# Reading a minibinder's interface with RaiA, mutation by mutation

Our target was RaiA, a ribosome-associated translation inhibitor from Bacillota, or possibly one domain of it. The site lay where two loops met a strand hairpin and the beginnings of two helices, and it mixed aromatic rings with small polar and acidic side chains.

Target sequence: MRIEIFGKNYNPSDSLRAITEKKCAKLERRFEDENAEVKFTVTYENGDYTTDMVVTSKGISYRASAMSDSPFDNLDEVIPKLLGQMRKQKDIWGKDKKGTPNVYEEEVEGEEE

Starting binder, 67 residues: NEEEQESQEIRNQLDDLMAKYTYETLARMYVRGEGGFSPELRRALRRYLIRRRRRMMRRGLLRRANQ

Modelled complex:
């Protein structure tokens, strides 16, 4: 797993980098892909941090975004969102080779939360 | 643009504080004048504390069934 952390209008602190890497290391077992590429882009503007997370694994790209007054809170939001997308992709692979993708289940999951 | 003048160094310092302390602890440190923060960092910390409190209050109003 490769982890890249970029700043836009902001240079991520050592603390943010360390915590981000630590949380991503705990996810490596969940990705089941040693070659997964994880990219975080943190943007700061007028008191708001926006964190964009992109994971590329097995040819699929997953994206999630969060905005708050804490880049650490953003991490706790985007990571579960991506894990949910990756779980749904596993379900789609099991279904897609036999039929229509389960688009409504993805929307229902968003509505439940 | 006050935010641009202080933003990079002060942002990193504030990020480090947020990583180390909870909101409540930072609020207490600010009120008590603890931590030896520069005037610029104290200003940034105050803005963060106020914005976070306001955001929490707004979410509470929007999420609760107060009607």

Every structure and binding outcome here came from computation, and none was measured in an assay.

At the outset, the binder's first helix lay against target Y10, Y44, Y49 and F72 and the polar stretch from N9 to S15. Its third helix pointed arginines toward target N46, G47, D48, D69 and D73. Each step altered the best design so far, which we will call the reference. Mutated positions always belong to the binder.

## R51→V

With R51→V, predicted affinity for the target decreased. From the third helix, R51 had hydrogen-bonded to the backbone of target N46 and rested against G47. The valine variant could not be placed reliably, but a short hydrocarbon side chain presumably lacked both the reach and the donor for that bond. Arginine stayed.

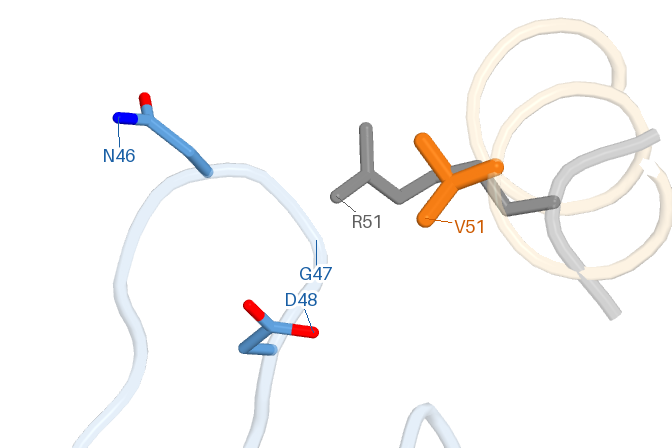
R51→V beside target N46, G47 and D48, with the old side chain gray, the new one orange and target residues blue. These views use one predicted model apiece and draw its polar contacts as dashes; the text follows the consensus of the predictions, so the two can differ.

## E3→D

Compared with the reference, the binder carrying E3→D showed essentially no change in predicted affinity. E3, in the opening loop, had only grazed target N46, and the shorter aspartate made no lasting contact. There was apparently little to lose, and the reference was unchanged.

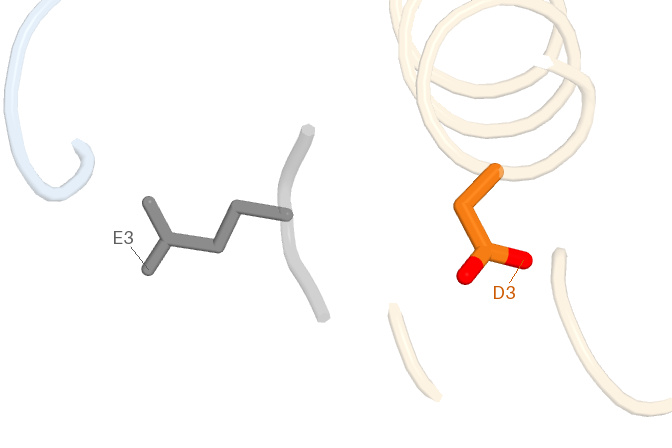
E3→D, with the old binder laid onto the new pose and no target residue near enough to draw.

## R11→Y

When R11→Y was applied, predicted binding went down. In the first helix, R11 had lain against target Y10 and Y44 and hydrogen-bonded to Y44. No trustworthy pose emerged for the variant. A rigid ring may have fitted these tyrosines less well than a flexible chain, and the mutation was dropped.

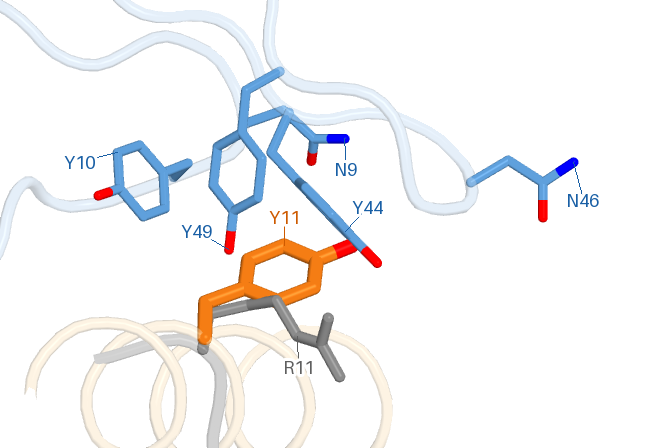
R11→Y laid onto the earlier design's pose, near target N9, Y10, Y44, N46 and Y49.

## E3→L

Once the binder carried E3→L, its predicted affinity held about steady. Leucine removed the charge from a residue that had merely brushed target N46, although the variant's placement was uncertain. As with aspartate, position 3 seemed to matter little, and E3 remained.

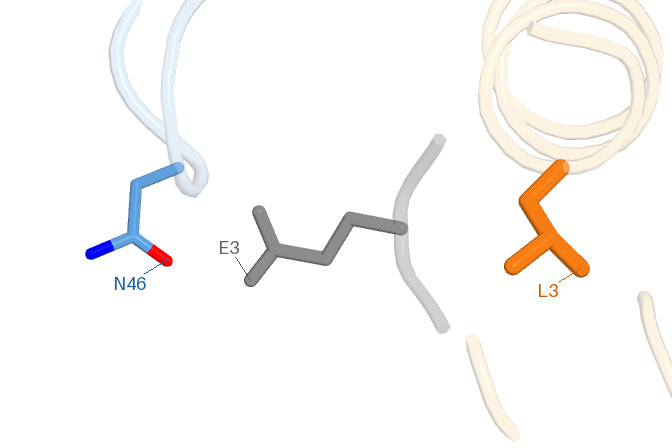
E3→L laid onto the earlier design's pose, near target N46.

## R11→E

With R11→E, affinity was predicted to decrease. The variant had no dependable pose to compare with arginine's contacts at target Y10 and Y44. Glutamate offered less hydrocarbon and brought negative charge to an already acidic site, either of which could have hurt. It was not kept.

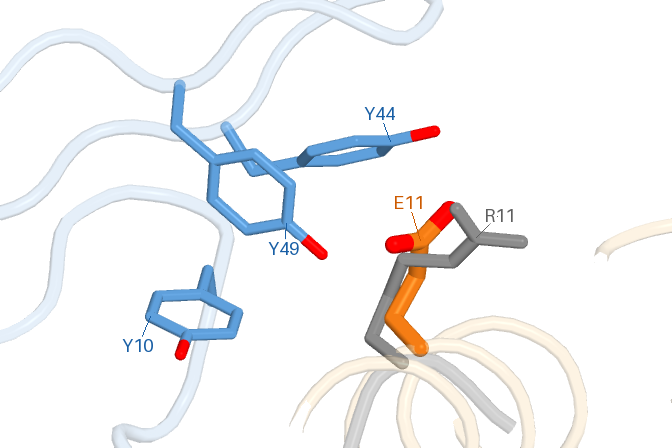
R11→E laid onto the earlier design's pose, near target Y10, Y44 and Y49.

## R52→E

Against the reference, the binder carrying R52→E showed a loss of predicted affinity. R52, in the third helix, had formed salt bridges with target D69 and D73, also touching D69 and bonding to it through the backbone. The variant's pose was unresolved, but repulsion between glutamate and those aspartates was a likely cause. We stayed with the reference.

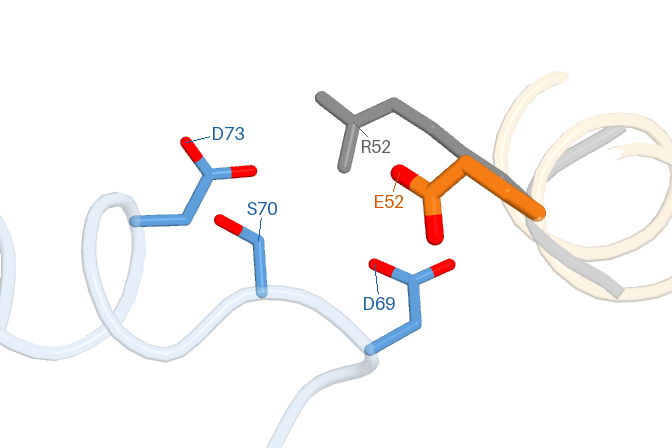
R52→E laid onto the earlier design's pose, near target D69, S70 and D73.

## R11→I

When R11→I was applied, predicted binding went up. Isoleucine still nestled against target Y10 and Y44. Arginine's hydrogen bond to Y44 was gone, and binder E6 now made one instead. Taken with tyrosine and glutamate, this suggested that the rings preferred compact aliphatic packing, which arginine's stem had partly supplied. This became the reference.

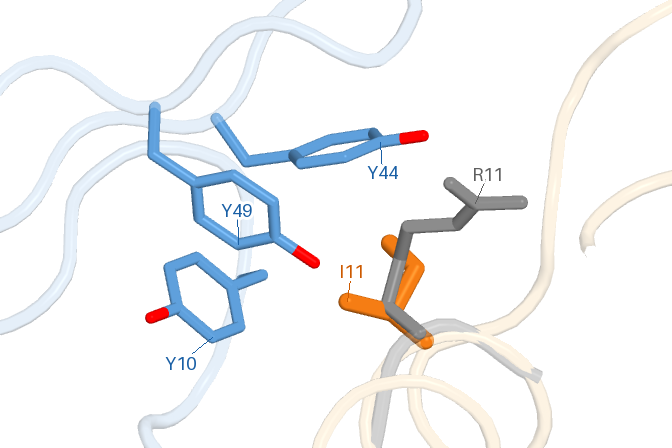
R11→I beside target Y10, Y44 and Y49.

## D15→S

Once the binder carried D15→S, its predicted affinity fell. In the reference, D15 of the first helix touched target Y49 and hydrogen-bonded to it. The serine variant could not be positioned with confidence. Its short, neutral side chain was probably a poor substitute for a carboxylate, and it was set aside.

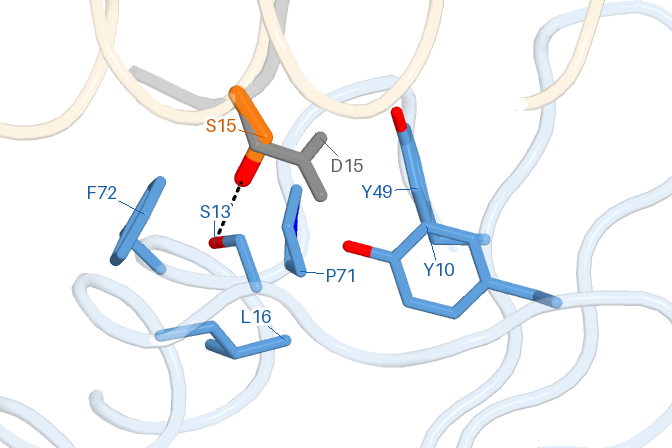
D15→S near target Y10, S13, L16, Y49, P71 and F72.

## D15→E

With D15→E, predicted affinity increased. Glutamate preserved aspartate's contacts with target Y49, added hydrogen bonds to Y10 and to both the side chain and backbone of S13, and leaned against S13. The extra methylene apparently carried the same charge far enough to engage this whole cluster of donors. E15 joined I11 in the reference.

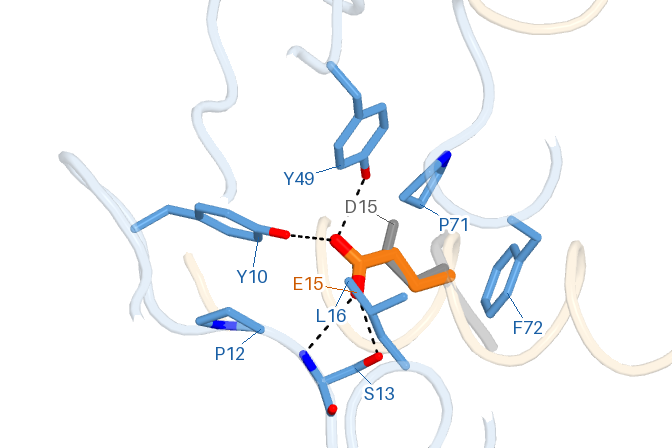
D15→E near target Y10, P12, S13, L16, Y49, P71 and F72.

## E15→T

Compared with the reference, the binder carrying E15→T showed a large loss of predicted affinity. Glutamate's hydrogen bonds to target Y10, S13 and Y49 disappeared, and threonine only skimmed those residues, P71 and F72. As with serine, a short hydroxyl side chain seemed unable to do the job. E15 stayed.

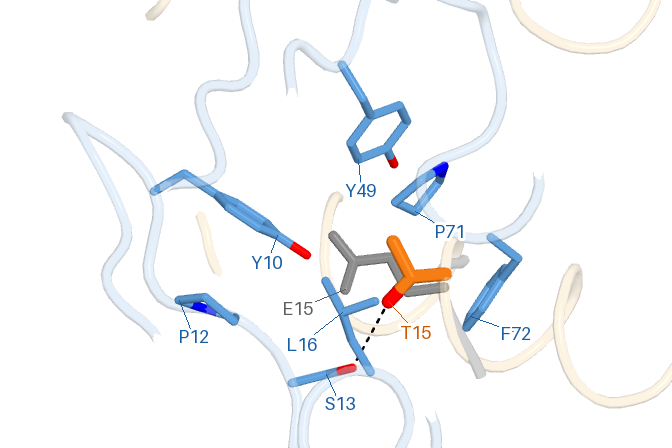
E15→T near target Y10, P12, S13, L16, Y49, P71 and F72.

## M18→R/R55→S

When M18→R/R55→S was applied, predicted binding went down. M18, in the first helix, had sat against target Y49, P71 and F72, whereas arginine bonded to the backbone of D69 instead. In the third helix, serine gave up R55's salt bridge and hardly reached D69. Binder Y48 also lost contact with D69, while E15 gained contact with target Y10.

Lost hydrophobic packing and lost charge pairing were both plausible causes, and this step could not separate them. Neither mutation was kept.

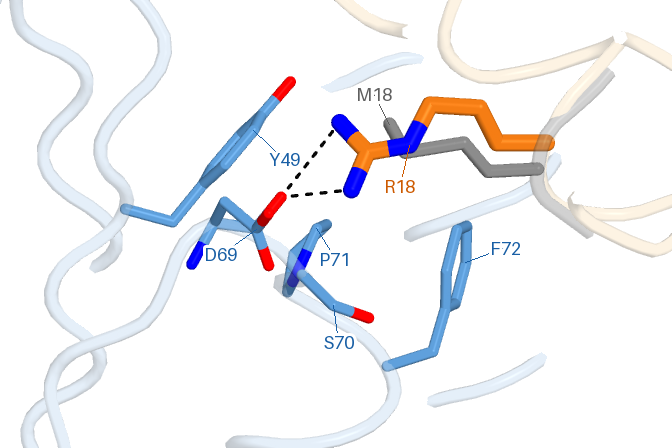
M18→R near target Y49, D69, S70, P71 and F72.

## E40→Q

Once the binder carried E40→Q, its predicted affinity held about steady. Neither side chain at this third-helix position made sustained contact with the target, so the charge probably had little bearing on the interface. The reference kept E40.

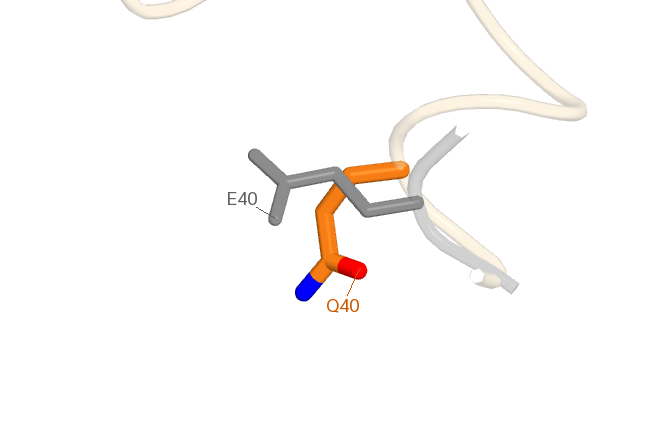
E40→Q, with no target residue near enough to draw.

## E15→M

With E15→M, predicted affinity decreased sharply, and no reliable pose was found. Methionine had the length, but no carboxylate to accept hydrogen bonds from target Y10, S13 and Y49. Reach alone was apparently insufficient, and glutamate was retained.

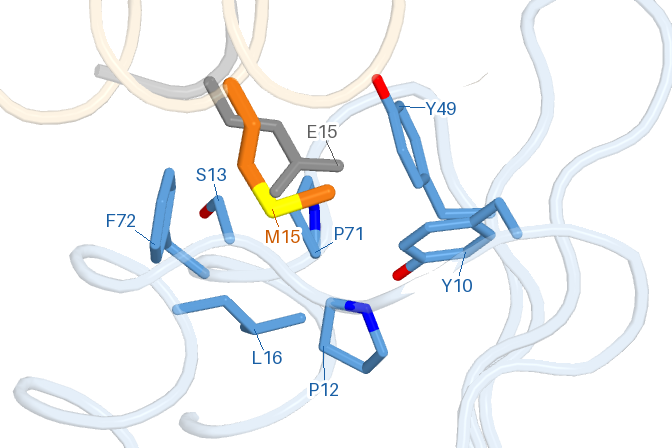
E15→M near target Y10, P12, S13, L16, Y49, P71 and F72.

## D16→P

Against the reference, the binder carrying D16→P showed little change in predicted affinity. In the first helix, aspartate's hydrogen bond to target S15 gave way to simple contact with proline. Binder R55 gained packing against D69, while binder Q8 and N12 lost theirs against Y10 and S13. Proline usually strains a helix, and these contacts did not explain why it was tolerated. D16 remained.

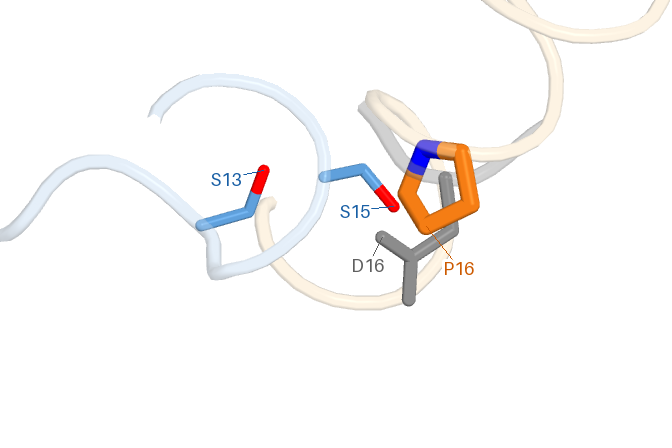
D16→P beside target S13 and S15.

## R51→K

When R51→K was applied, predicted binding stayed roughly flat. Lysine reproduced the reference arginine's hydrogen bond to the backbone of target N46 and its salt bridge with D48, and also touched G47. Set beside valine, this suggested that either long, positive donor would serve. The reference kept arginine.

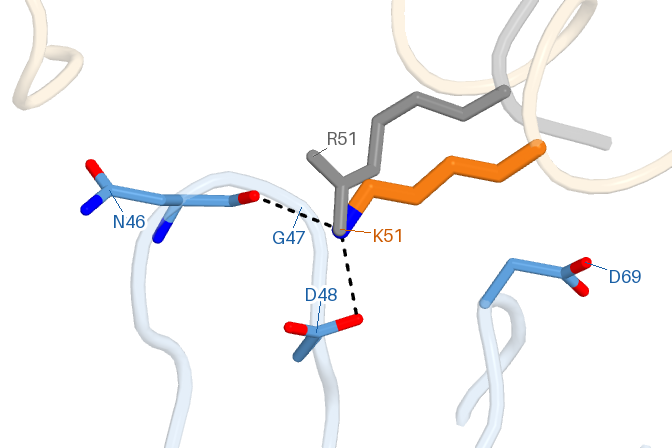
R51→K near target N46, G47, D48 and D69.

## E6→Q

Once the binder carried E6→Q, its predicted affinity scarcely moved. Glutamine, in the opening loop, did not maintain glutamate's hydrogen bond to target Y44, and binder R52 lost its packing against D69. The Y44 bond therefore looked dispensable and was probably not the main benefit of I11. E6 was left in place.

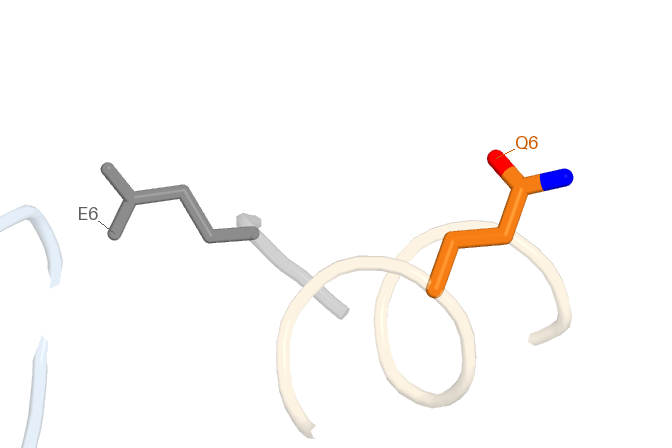
E6→Q, with the old binder laid onto the new pose and no target residue near enough to draw.

## Q8→N

With Q8→N, predicted affinity increased. Like glutamine, asparagine in the first helix touched target Y10 and N11 and hydrogen-bonded to the N11 backbone. The new contacts lay elsewhere: binder E6 against target Y44, E15 against Y10, and R47 against N46. The shorter amide may have let the binder settle closer, though its own contacts did not explain the gain. N8 entered the reference.

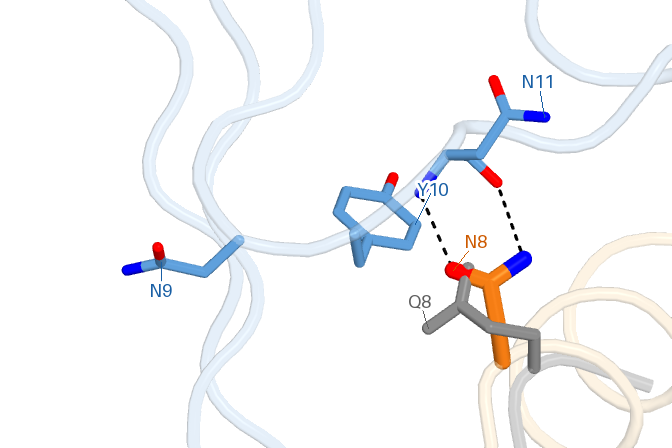
Q8→N beside target N9, Y10 and N11.

## Y48→Q/R52→A

Compared with the reference, the binder carrying Y48→Q/R52→A showed a gain in predicted affinity. Y48, in the third helix, had rested against target D69. Glutamine instead hydrogen-bonded to the backbones of G47 and D69 and touched G47. Alanine surrendered R52's salt bridges with D69 and D73, retaining only a glancing contact with D69. Binder R47 and R51 gained packing against G47 and D69 respectively, while N8 lost it against Y10.

Smaller side chains may have seated the helix better, but neither mutation could be credited alone. R52 proved replaceable here, consistent with the earlier glutamate having hurt through repulsion. Both mutations were kept.

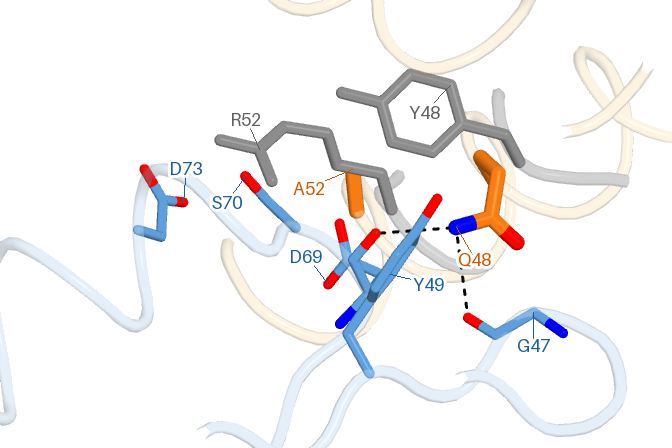
Y48→Q/R52→A near target G47, Y49, D69, S70 and D73.

## What RaiA asked of a binder

The best design carried Q8→N/R11→I/D15→E/Y48→Q/R52→A. Its predicted binding was far stronger than the starting binder's, and its interface was modelled with confidence.

Final binder: NEEEQESNEIINQLEDLMAKYTYETLARMYVRGEGGFSPELRRALRRQLIRARRRMMRRGLLRRANQ

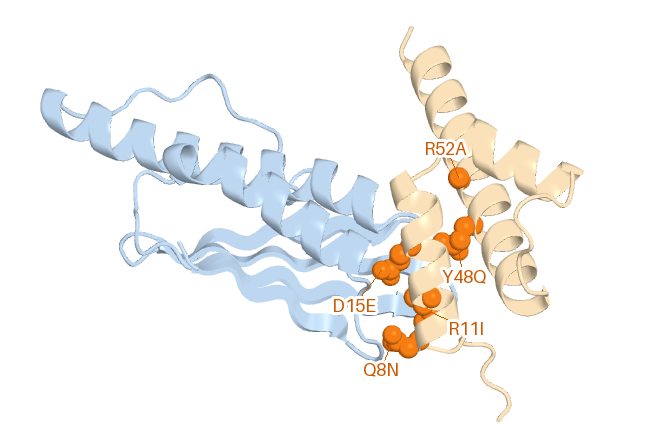
The final complex, with the target pale blue, the binder pale orange and side chains that differ from the start as orange spheres.

On the binder's first helix, the predictions favored a long carboxylate at 15, reaching target Y10, S13 and Y49. They also favored a compact hydrophobic side chain at 11 against Y10 and Y44, and a short amide at 8 beside the N11 backbone. Binder M18 and A19 covered target F72, with M18 also meeting Y49, although neither was tested alone.

On the third helix, the predictions favored a long, positive side chain at 51 for the target's N46 backbone and D48. Glutamine at 48 and alanine at 52 were favored as a pair, while binder R55 supplied salt bridges to D69 and D73. Binder positions 3, 6, 16 and 40 were indifferent to the mutations tried.

The predictions argued against tyrosine or glutamate at 11, valine at 51, an acid at 52, and M18→R/R55→S together. Above all, they argued against giving up the carboxylate at 15 for a short hydroxyl or a nonpolar side chain.